# Edits to a nanobody against a bacterial HNH domain-containing protein

The target was an HNH domain-containing protein from bacteria.

Target sequence: MAWVFLRSDPIDGLDPNEWRRDLCGATIRRSEHGNTESKHGWEIDHVQPVAFGGGDELENLQPLQWENNRAKGNGLLRCAVRS

Starting nanobody, numbered sequentially like the target: QVQLQESGGGLVQAGGSLRLSCTASGRLSSRAILGWFRQAPGKDREFVAAIRWGDGVTDNAGSVKGRFTISRDNAKNTVYLQMNSLKPEDTAVYYCAALQSDSGNPLDVTLYWGQGTQVTVSS

Here is the predicted structure of the unmutated complex.
Amino acid sequence: MAWVFLRSDPIDGLDPNEWRRDLCGATIRRSEHGNTESKHGWEIDHVQPVAFGGGDELENLQPLQWENNRAKGNGLLRCAVRS
Amino acid sequence: QVQLQESGGGLVQAGGSLRLSCTASGRLSSRAILGWFRQAPGKDREFVAAIRWGDGVTDNAGSVKGRFTISRDNAKNTVYLQMNSLKPEDTAVYYCAALQSDSGNPLDVTLYWGQGTQVTVSS
């Protein structure tokens, strides 16, 4: 979890310790990991999905805003949200 | 390609302090994440601390929070782990690691490891 959040990019003008962007451009907040009641909640995504043999190695983990993660499922990244 | 060299390990009394260094040879991107893992005998390698190279944002494992501080010196291509209030449980081989894309594709990353440096904390 901890290392994974740092794979997201900083946002100009916002505190980079707390506010970043996922690969889709959606704003995520460090303190809202797993919070699906917030539009800034995020989850750990397996770049290669577990269903296709992807593991928990650091190379295979990235942060995604939770709706973007759900839109991806076991498929390709489909960006449902960007801010 | 990145090569990592750790230094600064050794024997220290409980309650003491030690600073580890890890110097990278090769180019580090602003998106690179550098950090430290440790492995005690008979245990799995565990995360200790990490820093985003370009912006200096950090994270620490809960077990070392408040005692260990990761930092970087961009000019020297070096990350540091300042370890204070050391405990016998901190005894391990400490490995420097770097995660970055050599291709520019943020999904295509490689994890590089140093050879490790032994830290031994005696009671």

All structures and changes in binding described here were predicted by computation, and none was measured.

## CDR1 and CDR3 along the target's N-terminal segment

Step 1 applied R31K + I33K to the starting design, which served as the first reference, and the variant scored far below it. In the reference, CDR1 residue Arg31 formed a salt bridge with the target's Asp9, while Ile33 lay against the target's Trp3, Leu6 and Arg7. The variant could not be placed reliably on the target. Lysine preserves the charge at position 31, so a new charge in the largely nonpolar surroundings of position 33 seemed the likelier cause, although the edits were not separated.

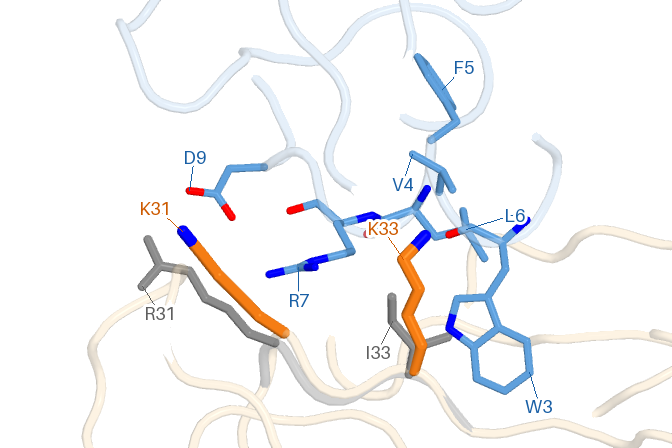
R31K + I33K laid onto the reference pose near target Trp3, Leu6, Arg7 and Asp9, with old side chains in gray, new ones in orange and target residues in blue. Throughout, dashed lines are the polar contacts of just the one model drawn; the text counts only contacts that most of the models share.

In step 2, the CDR3 edits P106V + V109T were predicted to impair binding. Val106 kept the proline's backbone hydrogen bond to the target's Arg7 but lost its contact with target Leu23. Thr109 gave up the valine's packing against target Arg7 and Glu59 for a hydrogen bond to the Glu59 backbone. The new polar bond apparently did not make up for the packing lost at the two sites.

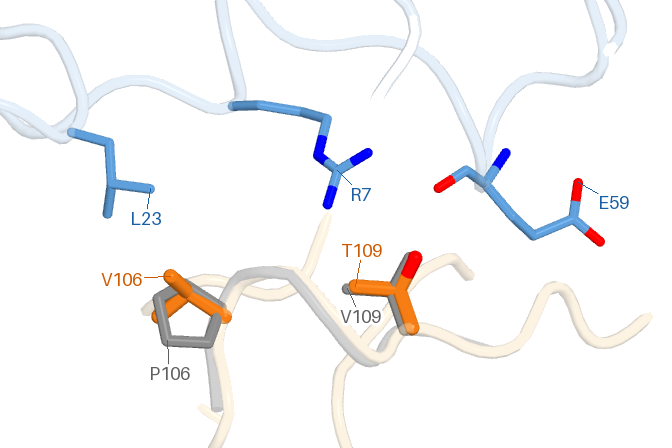
P106V + V109T with the target's Arg7, Leu23 and Glu59.

P106R, in step 3, scored about level with the reference and was not kept. The arginine preserved the contacts with target Arg7 and Leu23 and added a salt bridge to target Asp9. Elsewhere, the binder's Thr58 lost its backbone hydrogen bond to target Arg30. The new bridge may have added little because binder Arg31 and Arg52 already paired with the same aspartate.

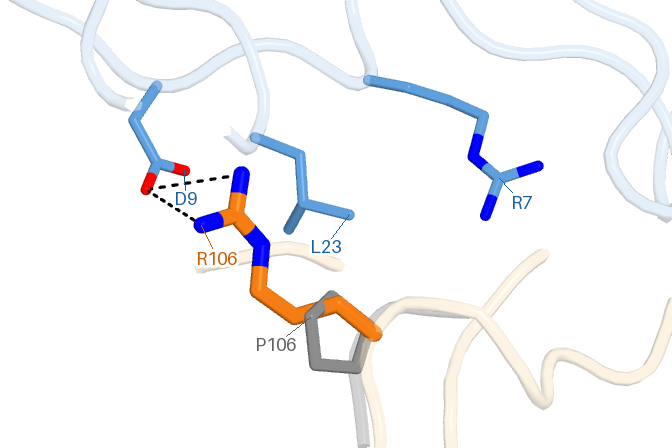
P106R beside the target's Arg7, Asp9 and Leu23.

With I33Y in step 4, the modelled interface deteriorated sharply. The isoleucine had fitted against the target's Trp3, Leu6 and Arg7, whereas the tyrosine variant gave no dependable binding geometry. A large ring tipped with a hydroxyl probably could not be accommodated in a space suited to a compact aliphatic side chain.

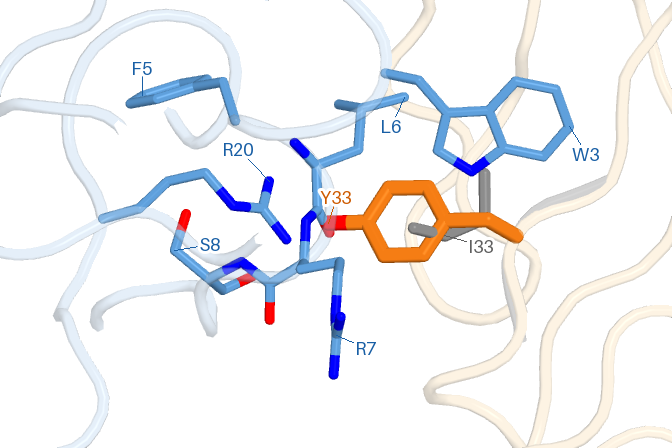
I33Y laid onto the reference pose, among target residues including Trp3, Leu6 and Arg7.

## CDR2 beside the target's Leu6 and Asp9

Step 5 combined V57S + L99N and was predicted to weaken binding greatly. Val57 in CDR2 had touched the target's Leu6, Pro16 and Asn17, and Leu99 in CDR3 had rested against its Trp3, Arg7 and Glu59. No reliable complex emerged once both were polar. Loss of nonpolar contact was a plausible cause, but it could not be assigned to either position.

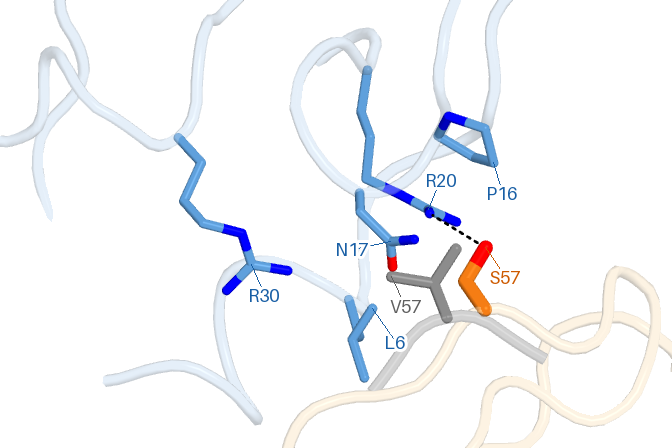
V57S with the target's Leu6, Pro16, Asn17, Arg20 and Arg30.

R52V + V109Q, in step 6, also scored far below the reference. Arg52 in CDR2 had donated hydrogen bonds to the backbone of target Leu6 and Ser8 and paired with Asp9, though it sat close to the like charge of target Arg20. Valine could make none of these polar bonds, and glutamine put a longer, polar side chain where Val109 had met target Arg7 and Glu59. The variant's position on the target was too uncertain to show which change mattered more.

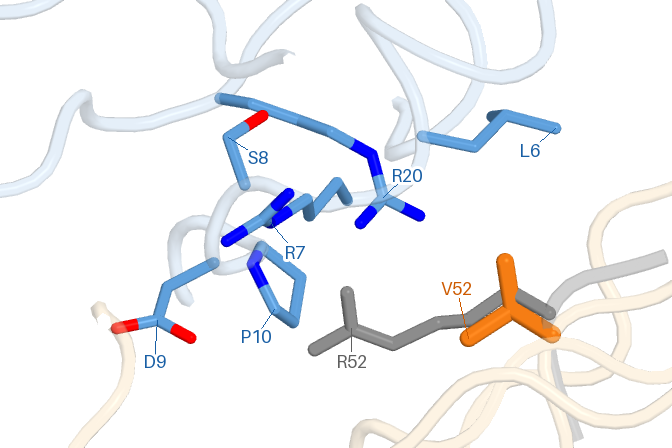
R52V near the target's Leu6, Ser8, Asp9 and Arg20.

In step 7, R52T + P106R left predicted binding essentially unchanged, and the reference stood. Thr52 made only a packing contact with target Leu6, and binder Thr58 again lost its hydrogen bond to target Arg30. Arg106, however, paired with target Asp9 while keeping the contacts with Arg7 and Leu23. This suggested that an arginine reaching Asp9 from CDR3 could stand in for the one removed from CDR2.

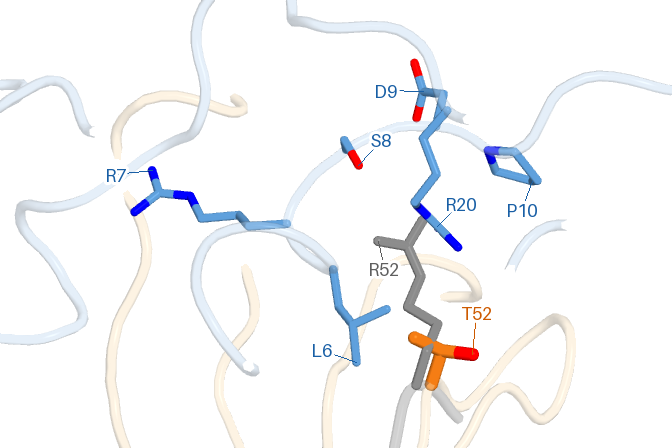
R52T near the target's Leu6, Ser8, Asp9 and Arg20.

## CDR3 against the target's Leu23 and Glu59

Step 8 introduced T110D, which scored much the same as the reference and was set aside. Both threonine and aspartate only grazed the target's Glu59. The position was probably too peripheral for the added negative charge to matter.

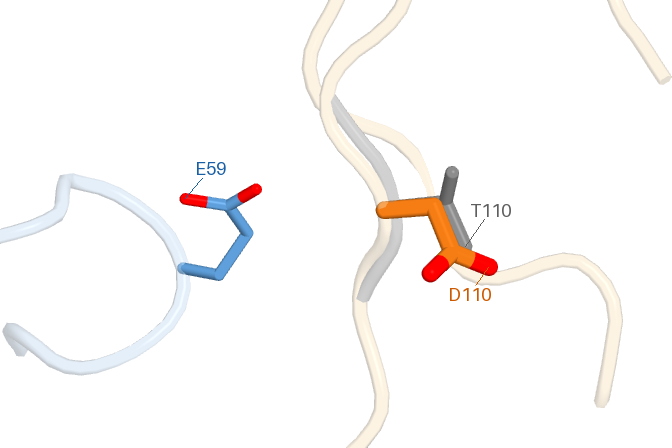
T110D next to the target's Glu59.

The L99P + L107G variant of step 9 was predicted to bind far worse. Leu99 had contacted the target's Trp3, Arg7 and Glu59, and Leu107 had covered its Leu23 and Val47. Without them, the binder found no well-defined placement. Besides removing nonpolar surface, proline restricts the backbone and glycine loosens it, so the shape of CDR3 may have suffered as well.

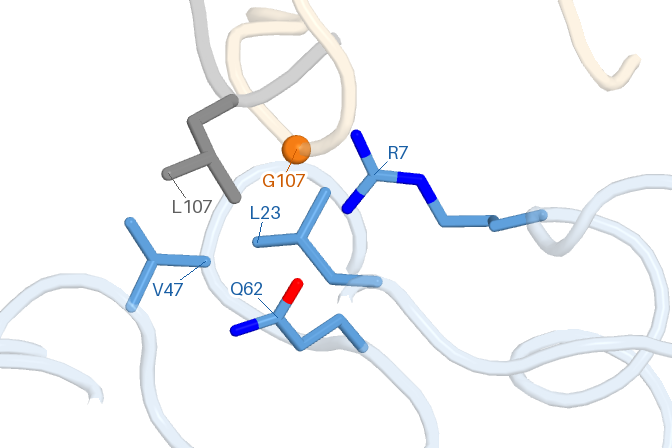
L107G with the target's Arg7, Leu23, Val47 and Gln62.

In step 10, P106R + L111A was predicted to improve binding, and the variant became the reference. Arg106 again added its salt bridge to target Asp9. Ala111 retained the leucine's contacts with target Leu58 and Glu59 and gained a backbone hydrogen bond to Glu59.

The surrounding interface shifted too. Binder Asp59 gained packing and a hydrogen bond with target Trp3, and Leu99 reached target Leu58, while Ile33 and framework Phe37 lost contact with Trp3 and framework Phe47 with target Ala2. Because P106R alone had been neutral, the comparison pointed to L111A, at least in the presence of Arg106. The smaller side chain may have let the binder's backbone settle closer to the target helix bearing Leu58 and Glu59.

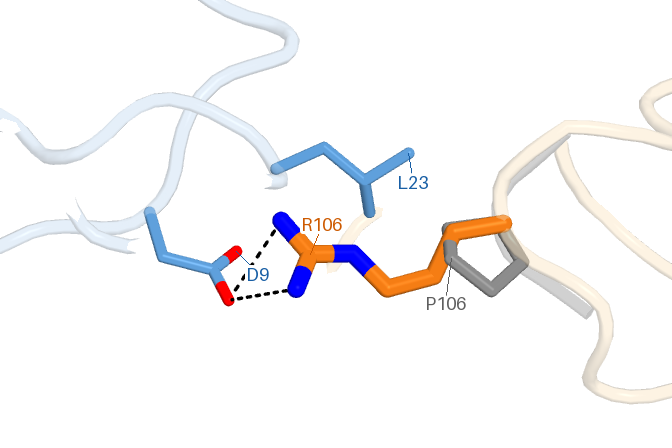
P106R with the target's Asp9 and Leu23.

## The region around the target's Asp9 and Arg20

Step 11 made R52V + R106P in the new reference, and the modelled interface deteriorated severely. Val52 merely touched target Leu6, in place of the arginine's salt bridge to Asp9 and its hydrogen bonds to the backbone of Leu6, Arg7 and Ser8. Pro106 held on to target Arg7 and Leu23 but could not pair with Asp9. Binder Val57 also lost target Leu6, and binder Asp59 lost Trp3. Taken with steps 6 and 7, this suggested that Asp9 needed an arginine at binder position 52 or 106, and that Arg31 alone was insufficient.

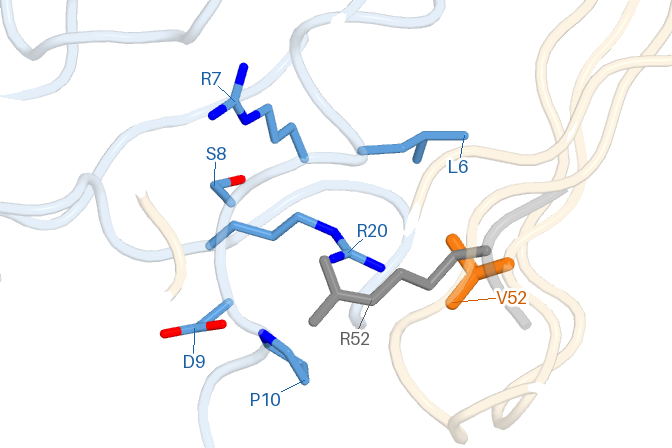
R52V with the target's Leu6, Arg7, Ser8, Asp9 and Arg20.

I33G, in step 12, was predicted to impair binding severely. Ile33 had still been in contact with the target's Leu6 and Arg7, and removing its side chain left the complex without a trustworthy model. Since glycine, tyrosine and, in a double edit, lysine had all fared badly here, the site appeared to require a nonpolar residue of moderate size.

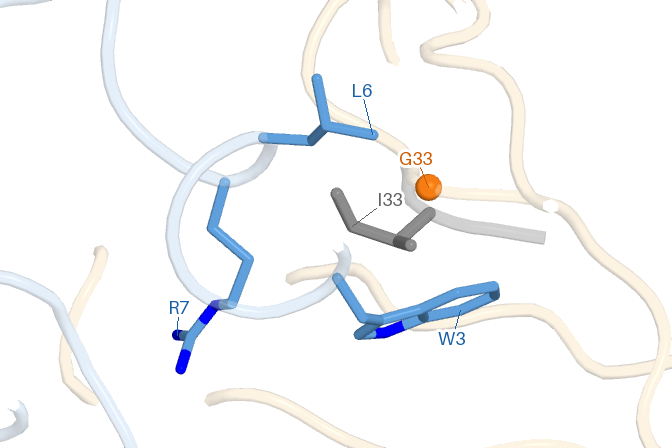
I33G with the target's Trp3, Leu6 and Arg7.

In step 13, R31N was predicted to weaken binding. The salt bridge from Arg31 to target Asp9 disappeared, and the shorter, neutral asparagine made no persistent contact with the target. The CDR1 arginine thus seemed to contribute even with binder Arg52 and Arg106 both present.

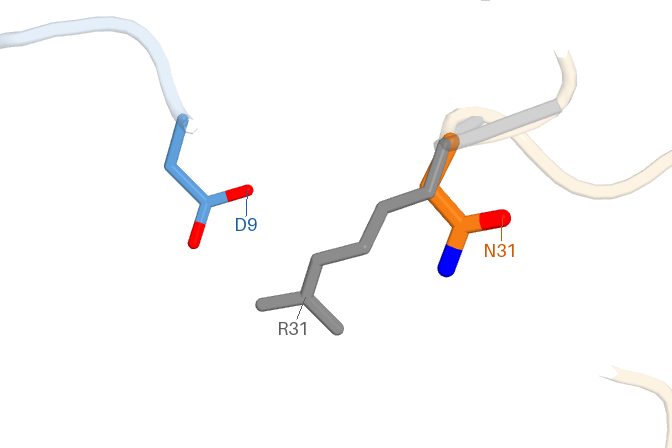
R31N beside the target's Asp9.

R31N + R106Y, in step 14, likewise scored below the reference. Asn31 again had no lasting partner. Tyr106 kept the backbone hydrogen bond to target Arg7 and lay against Arg7 and Leu23, but it lacked the bridge to Asp9, and binder Leu99 lost contact with target Trp3. The aromatic packing did not rescue R31N, which had been unfavorable on its own.

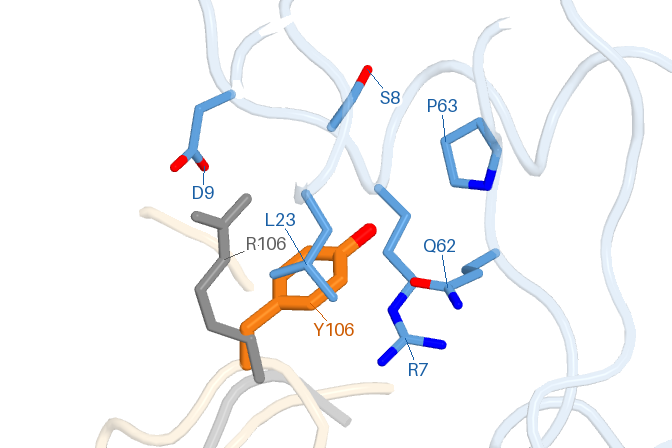
R106Y among target residues including Arg7, Asp9, Leu23 and Gln62.

Step 15 paired R52F + R106Y, and the variant was predicted to bind much worse. Both arginines had formed salt bridges with target Asp9, and Arg52 had also bonded to the neighboring target backbone. No credible binding mode was obtained with the aromatic replacements. The result fitted the need for an arginine at one of these positions, although crowding by the rings may have contributed.

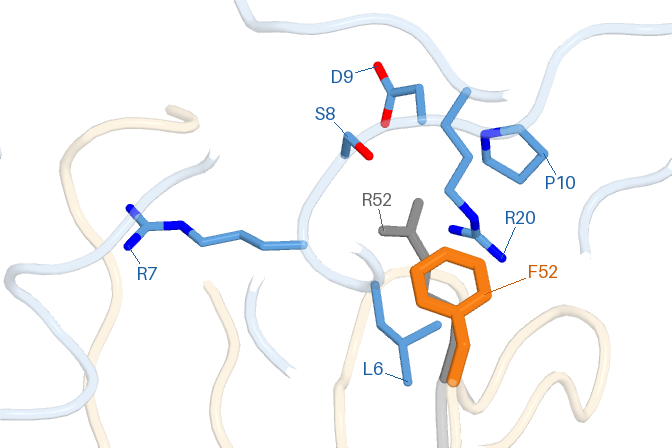
R52F near the target's Leu6, Arg7, Ser8, Asp9 and Arg20.

With D55G in step 16, the design fell far below the reference. Asp55 in CDR2 had formed a salt bridge with the target's Arg20, whereas glycine made no stable contact. Binder Asp59 also lost its packing and hydrogen bond with target Trp3. The aspartate probably anchored this side of CDR2, and it may have offset the repulsion between binder Arg52 and target Arg20.

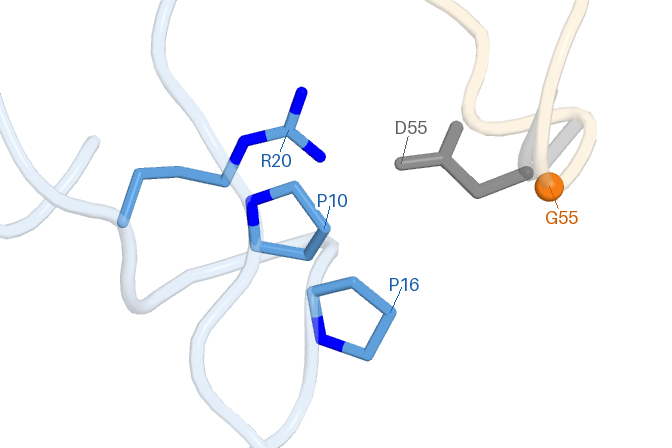
D55G with the target's Pro10, Pro16 and Arg20.

## CDR2 against the target's first helix and Pro16–Asn17 loop

In step 17, R52V + D59V was predicted to strengthen binding, and both edits were carried forward. Val52 again exchanged the arginine's polar bonds for contact with target Leu6. Val59 lost the aspartate's salt bridge to target Arg30 and its hydrogen bond to the Trp3 backbone, but stayed against Ala2 and Trp3 and extended to Leu6. Binder Leu99 lost contact with target Trp3 and Arg7.

Unlike the earlier Val52 variants, this one had Arg106 to pair with target Asp9. The valines plausibly gave the target's nonpolar helix face a better-matched partner while removing the like-charge clash with its Arg20. Neither edit was tested alone, so the gain belonged to the pair.

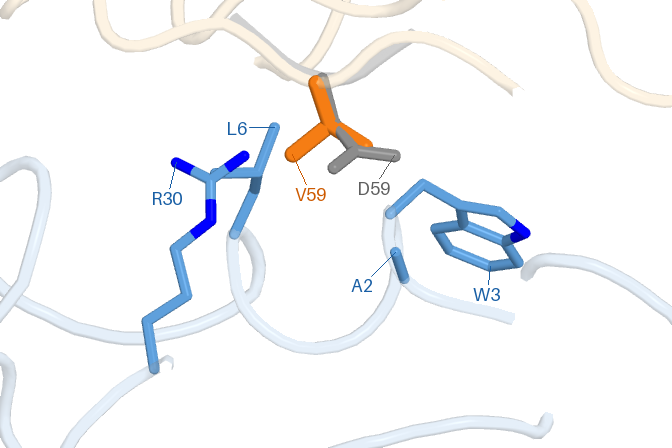
D59V with the target's Ala2, Trp3, Leu6 and Arg30.

Step 18 made the single edit V57A; the modelled interface improved, and the variant became the reference. Ala57 no longer reached target Leu6 but remained against Pro16 and Asn17. Binder Asp55 gained contact with target Pro10, and Thr58 formed a backbone hydrogen bond to target Asn17. The smaller residue probably let CDR2 approach this loop more closely, while Val52 and Val59 covered Leu6. A small side chain was therefore unlikely to be the whole explanation for step 5, where Ser57 had accompanied L99N in a different background.

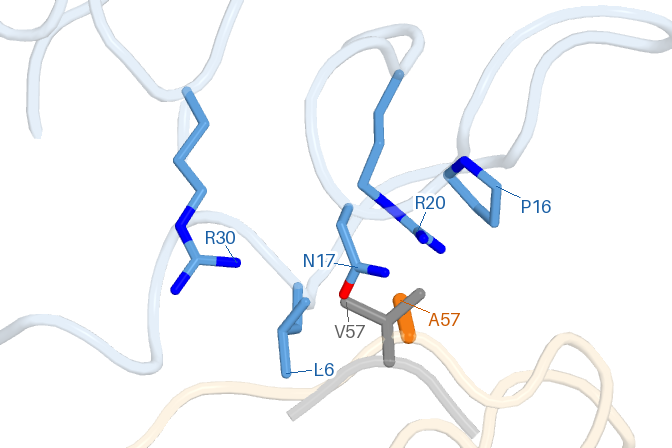
V57A with the target's Leu6, Pro16, Asn17, Arg20 and Arg30.

## The interface as a whole

The best design carried R52V + V57A + D59V + P106R + L111A. It scored far above the starting nanobody, and its interface was predicted with confidence.

Final sequence: QVQLQESGGGLVQAGGSLRLSCTASGRLSSRAILGWFRQAPGKDREFVAAIVWGDGATVNAGSVKGRFTISRDNAKNTVYLQMNSLKPEDTAVYYCAALQSDSGNRLDVTAYWGQGTQVTVSS

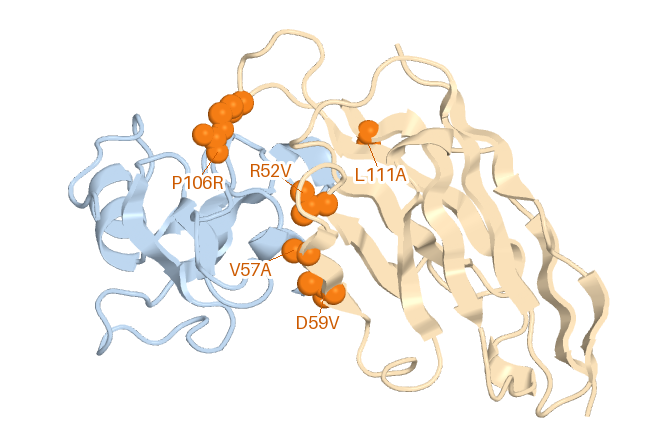
The final complex, with the target in pale blue, the binder in pale orange and side chains that differ from the start as orange spheres.

The predictions favored a binder that covered the target's Ala2, Trp3 and Leu6 with compact aliphatic side chains, here Ile33, Val52 and Val59, with framework Phe47 alongside. In CDR3, Leu99 and Val109 met the surface formed by target Trp3, Arg7, Leu58 and Glu59, and Leu107 covered Leu23 and Val47. These CDR3 residues were changed only in double edits, so their individual importance remained uncertain.

The favored charges were Arg31 and Arg106 facing target Asp9, and Asp55 facing target Arg20. Alanine was preferred at binder positions 57 and 111, where less bulk came with new backbone hydrogen bonds to target Asn17 and Glu59. The predictions argued against changing the size of Ile33 drastically, making the nonpolar contacts of CDR3 polar, removing the charge at position 31 or 55, and leaving both positions 52 and 106 without arginine.